Mutating an antibody Fv against a DprA winged helix domain

The target is a DprA winged helix domain-containing protein from Chthoniobacter, possibly just one domain of it. The binder is an antibody Fv, numbered sequentially along each chain. All structures and outcomes here come from modelling, and none has been checked at the bench.

Target: MTMDAHPKIPWPGTYLGRLQAVTLELRNCGAQASVEMLMERFSGVTPEQVEATLAALVLFGRVDKKGDLFVVTGKE

Starting Fv: VH: EVQLVESGGGLVQPKGSLKLSCAASGFTFDDYNMNWVRQAPGKGLEWVARITSKILLGATYYADSVKDRFTISRDDSQSMLYLQMNNLKTEDTAMYYCVRSKSLDFDEPDDYYFAYWGQGTLVTVSA VL: DIQMTQSTSSLSASLGDRVTISCRASQDISNHLNWYQQKPDGTVKVLIYYASKLASGVPSRFSGSGSGTDYSLTISNLEQEDIATYFCQQYNSVTYTFGGGTKLEIK

Modelled complex:
Amino acid sequence: MTMDAHPKIPWPGTYLGRLQAVTLELRNCGAQASVEMLMERFSGVTPEQVEATLAALVLFGRVDKKGDLFVVTGKE
Amino acid sequence: EVQLVESGGGLVQPKGSLKLSCAASGFTFDDYNMNWVRQAPGKGLEWVARITSKILLGATYYADSVKDRFTISRDDSQSMLYLQMNNLKTEDTAMYYCVRSKSLDFDEPDDYYFAYWGQGTLVTVSA
Amino acid sequence: DIQMTQSTSSLSASLGDRVTISCRASQDISNHLNWYQQKPDGTVKVLIYYASKLASGVPSRFSGSGSGTDYSLTISNLEQEDIATYFCQQYNSVTYTFGGGTKLEIK
């Protein structure tokens, strides 16, 4: 599957929407992705915004950081 | 007062190595993303590398021109930023600046600019 | 990396003039663009962030505009202190890039 086949998702305007959208896109990327990979899934976003959202997901235990990859822990 | 002081520049032959340091003071260092930016003599600015703050998990990013040759790192306990430069090329000749980016602010969207710059340290790569 | 092109490398103008410096991105950068001023002594400061927002302490004669891939910095009523090189910089990707710079000289 090529990444070019998916339309970009508008970056959500709310904190909760960002957490939900990033979690969903991590699952769509095979349950793991880099910041750069997630940047390609969204429009209107900066690396800092993706980084902040991922850091929150790590803090909440929904995602683990493994090197440059962020991996879904299976928690809901 | 924010201060950024670079050191470790000098003359080195191609394929050599150098490690640059930046001593930071006047702010809580681990709250901020840190960058290296360089400028070759008579040329424009080139971003080199970024390391994110402690709360953003210390992620690192590199320009394509230096990837796999340079390593950015930080020591938050000593408020130090580093750039390990390996396999140096003549194209790496430049003034290297330590640069503080702004941390994310919940109420300040898209405030991601290079706010504070050091004086620079000169790296010359010449046969 | 996203390429940033400033097609004009140097520009000469008179005191009191209005000048516009252009910057083009190789792809849409969604207004994630800053403008910096580098004085002849090498010091750098931000003028404009997020394409059009004026940084604190920067005179209102500086303004930014544009969207998508095309952006501009406008300087009204040029003053002697505006002798500098101006750089655009994008932060839309994990790798930041600067334009090549536009050197402004006062006649």
């Amino acid at each position: 599957m090529t990444m070019d086949a998916h339309p970009k998702i508008p970056w959500p305007g709310t904190y909760l929407g960002r957490l939900q959208a990033v979690t969903l896109e991590l699952r769509n990327c095979g349950a793991q992705a880099s910041v750069e990979m997630l940047m390609e899934r969204f429009s209107g976003v900066t690396p800092e915004q993706v980084e902040a959202t991922l850091a929150a997901l790590v803090l909440f235990g929904r995602v683990d950081k493994k090197g440059d990859l962020f991996v879904v822990t299976g928690k809901e | 007062e924010v201060q950024l002081v670079e050191s470790g520049g000098g003359l080195v032959q191609p394929k050599g190595s150098l490690k640059l340091s930046c001593a930071a003071s006047g702010f809580t260092f681990d709250d901020y993303n840190m960058n290296w930016v360089r400028q070759a003599p008579g040329k424009g600015l080139e971003w080199v590398a970024r390391i994110t703050s402690k709360i953003l998990l210390g992620a690192t990013y590199y320009a394509d021109s230096v990837k796999d040759r340079f390593t950015i790192s930080r020591d938050d306990s000593q408020s130090m930023l580093y750039l390990q430069m390996n396999n140096l090329k003549t194209e790496d000749t430049a003034m290297y600046y330590c640069v503080r980016s702004k941390s994310l602010d919940f109420d300040e969207p898209d405030d991601y600019y290079f706010a504070y710059w050091g004086q620079g340290t000169l790296v010359t790569v010449s046969a | 990396d996203i390429q940033m092109t400033q097609s004009t490398s140097s520009l000469s103008a008179s005191l009191g003039d209005r000048v516009t410096i252009s910057c083009r991105a190789s792809q849409d950068i969604s207004n994630h663009l800053n403008w910096y001023q580098q004085k002849p002594d090498g010091t750098v400061k931000v003028l404009i962030y997020y394409a059009s927002k004026l940084a604190s302490g920067v005179p209102s004669r500086f303004s930014g505009s544009g969207s998508g891939t095309d952006y501009s910095l406008t300087i009204s009523n040029l003053e002697q202190e505006d002798i500098a090189t101006y750089f655009c910089q994008q932060y839309n990707s994990v790798t930041y890039t600067f334009g090549g710079g536009t050197k402004l000289e006062i006649k």

The site includes helical target residues V35, E36, M39, P47 to Q49, E51, A52, A55 and V58, loop residues G44 to T46 and D68, and strand residues K65 and F70. Initially, VH CDR-H2 covers the stretch from E51 to V58, VL sits over E36 and G44 to P47, and both chains reach E48. Each design is built on, and compared with, the best so far, which I call the reference.

The first design is VL T95R, at a CDR-L3 threonine with no stable target contact. Predicted binding is improved, and the mutation is kept. The arginine forms a salt bridge with target E36, probably because it supplies both the reach and the positive charge that threonine lacks.

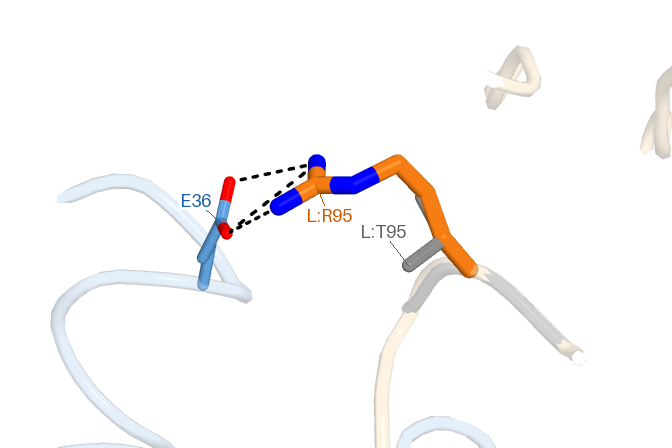
VL T95R beside target E36, with the old side chain gray, the new one orange and target residues blue. Dashes in these pictures mark polar contacts in a single prediction; some don't hold up in repeat predictions, and the text doesn't count them.

Next comes VH L57W with VL H32T/Y91I. L57 rests against target A55, V58 and K65, H32 in CDR-L1 covers G44 to T46, and Y91 touches T46. The combination is predicted to bind worse. Those contacts survive and tryptophan adds target F70, but VH L56 loses A52 and VH Y61 loses its packing on E51. The bulkier ring may displace its neighbours.

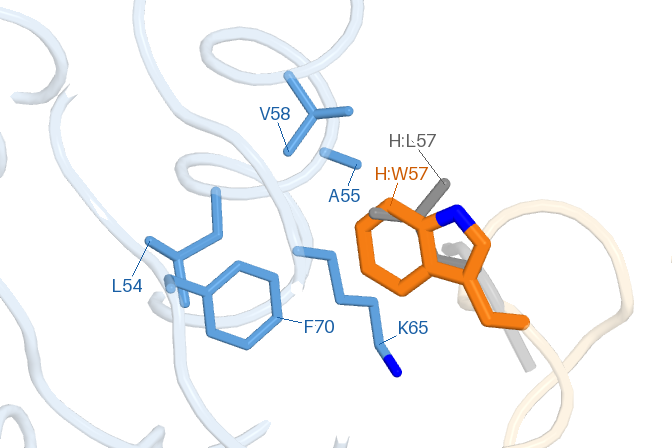
VH L57W with target L54, A55, V58, K65 and F70.

In VH I55A/D110E with VL H32F, I55 only grazes target A55, D110 has no lasting contact, and H32 lies on the G44 to T46 loop. Predicted affinity increases, so all three carry forward. Phenylalanine covers the same loop, and VL N92 gains a hydrogen bond to the target V45 backbone. A less polar ring may suit this surface, though the VH mutations could contribute despite adding no contacts.

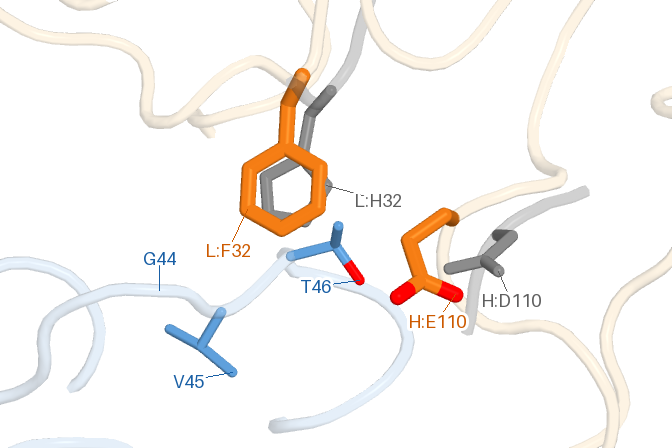
VL H32F and VH D110E with target G44, V45 and T46.

VH G58Y/D111K/Y112V changes two residues without persistent contacts, plus Y112, which leans on target E48. This is expected to enhance affinity and becomes the reference. Valine still touches E48, while Y58 and K111 engage nothing consistently. The contacts don't explain the gain, although replacing an acid with lysine may suit a glutamate-rich site.

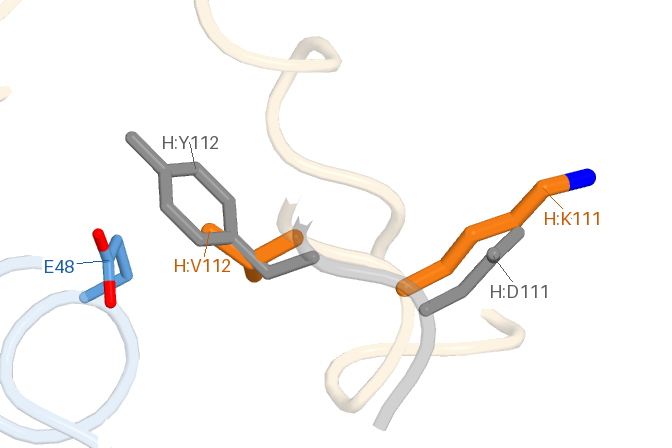
VH Y112V/D111K with target E48.

Then there is VH T52R with VL F32Y/N92G. T52 brushes target E51, F32 covers the loop, and N92 bonds to the V45 backbone. Predicted binding is sharply reduced, and the model cannot place the Fv reliably. Glycine cannot make asparagine's side-chain bond and arginine may crowd the interface, but both explanations are guesses.

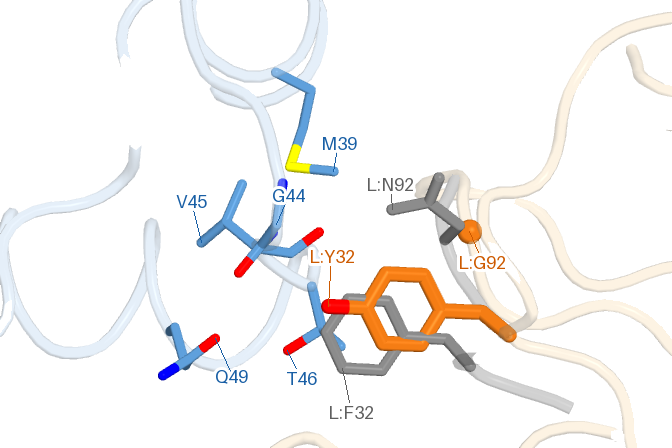
VL F32Y/N92G with target M39, G44, V45, T46 and Q49.

VH T52N with VL Y91F/V94R again changes the threonine near target E51, along with Y91 on T46 and V94, which nestles against V35, E36 and P47. Predicted affinity decreases steeply, with no trustworthy binding geometry. Despite the nearby acid, a long charged residue may fit poorly in valine's partly nonpolar spot.

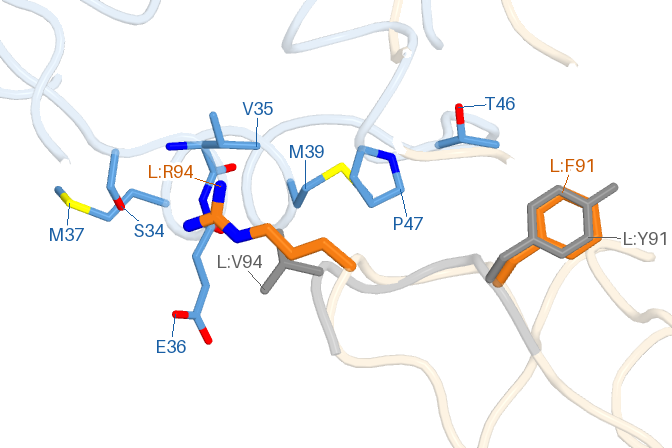
VL V94R/Y91F overlaid on the reference pose, with target S34 to M37, M39, T46 and P47.

In VH A59K with VL Y91N/N92E, A59 has no regular partner, while Y91 and N92 hold target T46 and V45. The design is predicted to bind much worse. The Fv shifts, and lysine pairs with target D68, but both new VL residues only skim the surface. The salt bridge apparently cannot offset a looser hold on the loop.

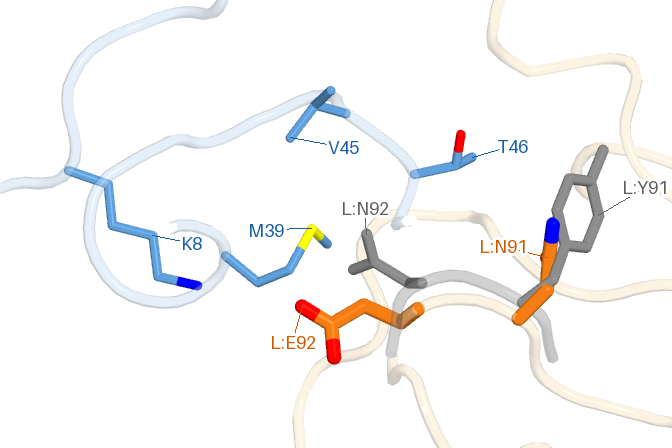
VL N92E/Y91N with target K8, M39, V45 and T46.

VL F32Q alone replaces the ring lying across target G44 to T46. It is predicted to diminish binding. Glutamine hydrogen-bonds to the V45 backbone, but the ring's packing is gone and VL N92 loses its own bond there. This isolated change suggests that covering the loop is worth more than a polar contact from this position.

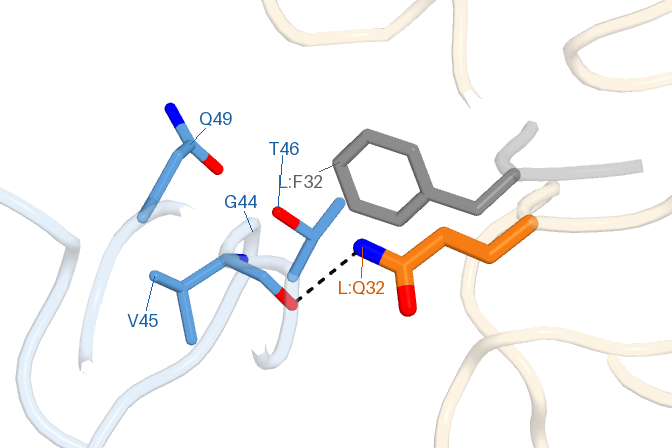
VL F32Q with target G44, V45, T46 and Q49.

VH P109G with VL F32L/N92Y alters the CDR-H3 proline against target Q49, the ring over the loop and the asparagine bonded to V45. This is expected to reduce affinity greatly. Glycine hardly reaches the target, leucine retains only T46, and tyrosine bonds to K8 instead. Thinner packing and a more flexible CDR-H3 are plausible causes.

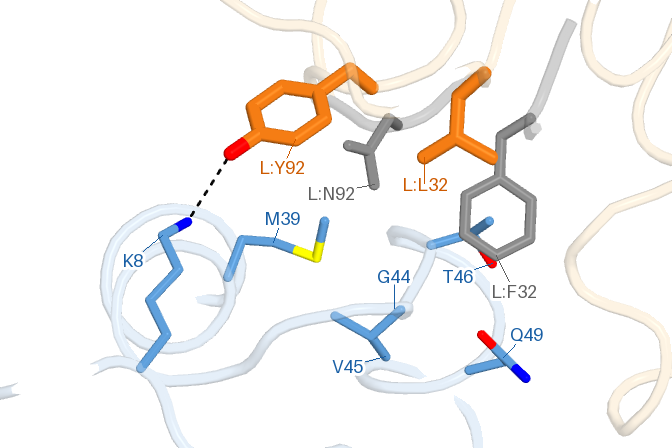
VL F32L/N92Y with target K8, M39, G44 to T46 and Q49.

Next is VH A59V/A115E with VL Y96R. Neither alanine has a sustained contact, and Y96 hydrogen-bonds to target E48. The set is predicted to boost binding and is adopted. Arginine forms a salt bridge with E48, valine reaches target F70, and the VH L57 backbone bonds to K65. E115 finds no partner, and VL N92 loses its V45 bond. Charge pairing and added nonpolar packing may both help.

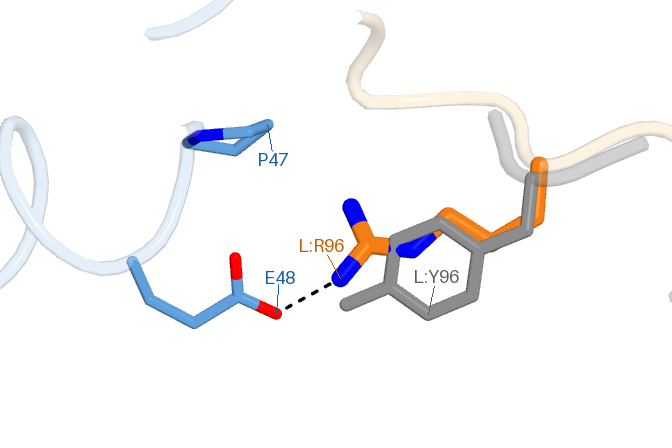
VL Y96R with target P47 and E48.

VH E108S/P109A with VL F32H changes an unengaged glutamate, the proline on target Q49 and the loop-covering phenylalanine. Predicted binding is reduced. Alanine keeps Q49 and serine stays unengaged, but histidine packs only against T46. That fits a preference for phenylalanine, though losing proline's rigidity could also matter.

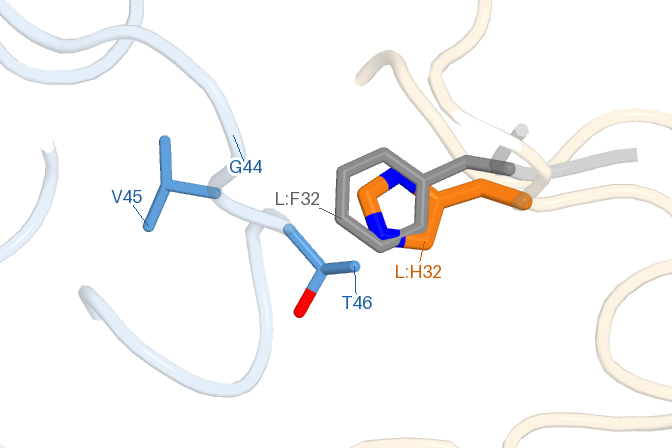
VL F32H with target G44, V45 and T46.

In VH L56I with VL N92W/S93R, L56 sits on target E51 and A52, N92 now just brushes M39, V45 and P47, and S93 grazes P47. Predicted affinity falls substantially. Isoleucine keeps leucine's partners, tryptophan makes only glancing contact, and R93 pairs with target E40. At target E48, VH R50 gains a salt bridge while VH L104 loses its packing. These contacts don't account for so large a drop.

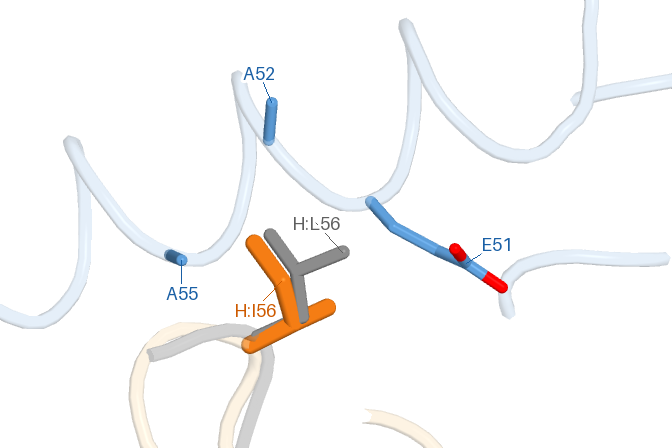
VH L56I with target E51, A52 and A55.

VH V59A/S101D/V112Y reverts the valines on target F70 and E48 and changes a serine with no steady partner. The result is predicted to bind worse. Tyrosine still touches E48, but the F70 contact and the VH L57 bond to K65 disappear. Aspartate also lands near E48, so charge repulsion probably adds to the cost.

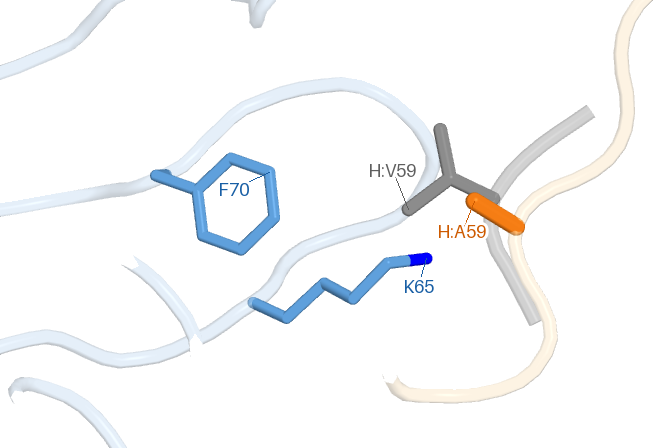
VH V59A with target K65 and F70.

VH L57Q/L104V with VL R96K changes the leucine on target A55, V58 and K65, the leucine on E48, and the arginine paired with E48. This is expected to reduce affinity drastically, and no dependable pose emerges. Glutamine may suit the nonpolar patch poorly, and shorter side chains may serve E48 less well, but the effects cannot be separated.

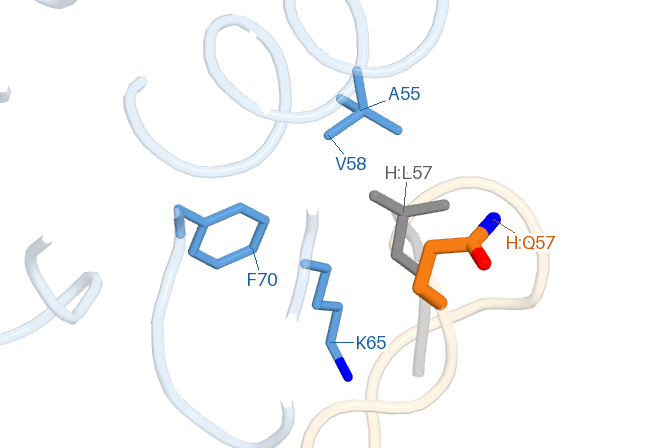
VH L57Q overlaid on the reference pose, with target A55, V58, K65 and F70.

VH L56F/L57Y with VL N92L replaces both CDR-H2 leucines, which span target E51 to V58 and K65, and the lightly touching asparagine. Predicted binding is much reduced. Phenylalanine trades E51 for A55, while the other two keep their partners. Adjacent rings may fit the helix poorly, though the contacts show little damage.

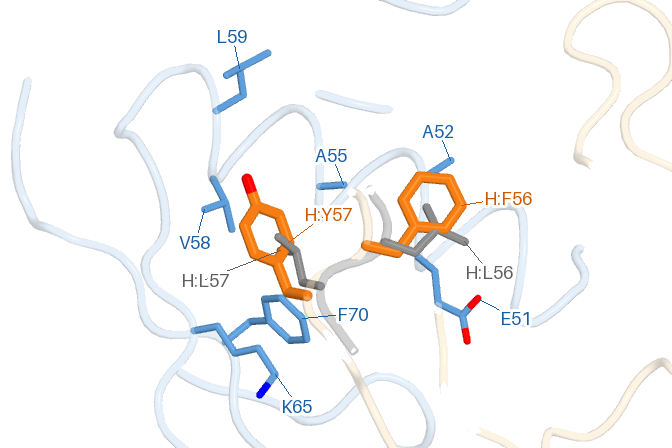
VH L56F/L57Y with target E51, A52, A55, V58, L59, K65 and F70.

VH V112I adds one carbon to the valine against target E48. Predicted binding is essentially unchanged, so valine stays. Isoleucine also reaches T46, but that extra contact seems to be worth little.

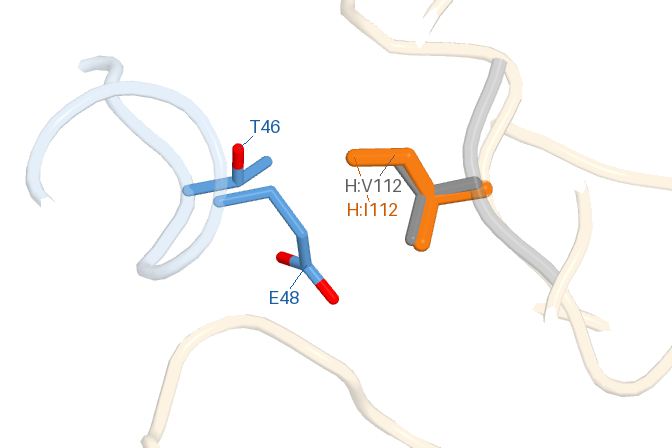
VH V112I with target T46 and E48.

In VH L57F with VL F32W/Y91H, the old residues are the leucine on target A55, V58 and K65 and the rings on the G44 to T46 loop. Predicted affinity decreases markedly. Phenylalanine keeps leucine's contacts, tryptophan loses G44, and histidine leaves T46 to hydrogen-bond with E48. VH R50 gains salt bridges, but VH L56 loses A52 and VH P109 loses Q49. Disrupted packing probably outweighs the new polar contacts.

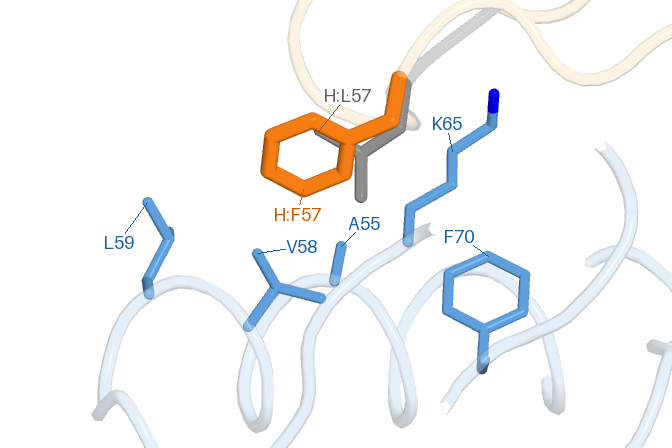
VH L57F with target A55, V58, L59, K65 and F70.

The best design overall combines VH I55A/G58Y/A59V/D110E/D111K/Y112V/A115E with VL H32F/T95R/Y96R. It is predicted to bind far better than the start, with a confidently modelled interface.

Final Fv: VH: EVQLVESGGGLVQPKGSLKLSCAASGFTFDDYNMNWVRQAPGKGLEWVARITSKALLYVTYYADSVKDRFTISRDDSQSMLYLQMNNLKTEDTAMYYCVRSKSLDFDEPEKVYFEYWGQGTLVTVSA VL: DIQMTQSTSSLSASLGDRVTISCRASQDISNFLNWYQQKPDGTVKVLIYYASKLASGVPSRFSGSGSGTDYSLTISNLEQEDIATYFCQQYNSVRRTFGGGTKLEIK

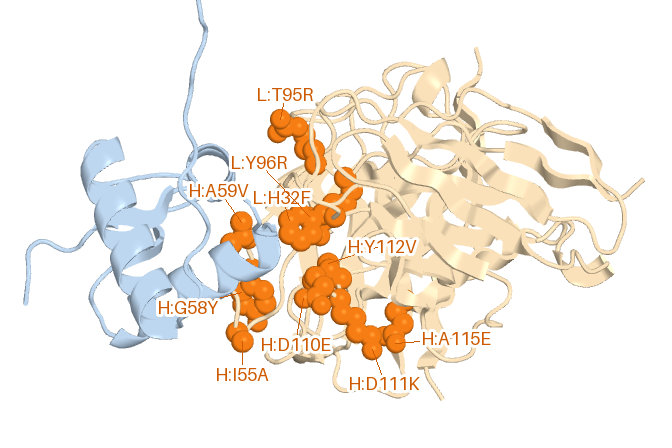
The final complex, with the target pale blue, the Fv pale orange and mutated side chains as orange spheres.

For this target, the predictions favor arginines at VL 95 and 96, paired with target E36 and E48, though only the first was tested alone. They favor phenylalanine at VL 32 and tyrosine at VL 91 over the G44 to T46 loop, and a compact valine at VL 94. In VH, aliphatic L56, L57 and V59 cover the target helix and reach K65 and F70, while framework Y61 hydrogen-bonds to E51. L104 and valine or isoleucine at 112 lie against target E48, with P109 on Q49.

The predictions argue against aromatic or polar replacements for VH L57, an acid beside target E48, and replacing VL Y91 or N92, although all of these were tried only in combinations. Extra salt bridges also appear in several designs with lower predicted affinity, so add charge where it can reach a partner while leaving the packing intact.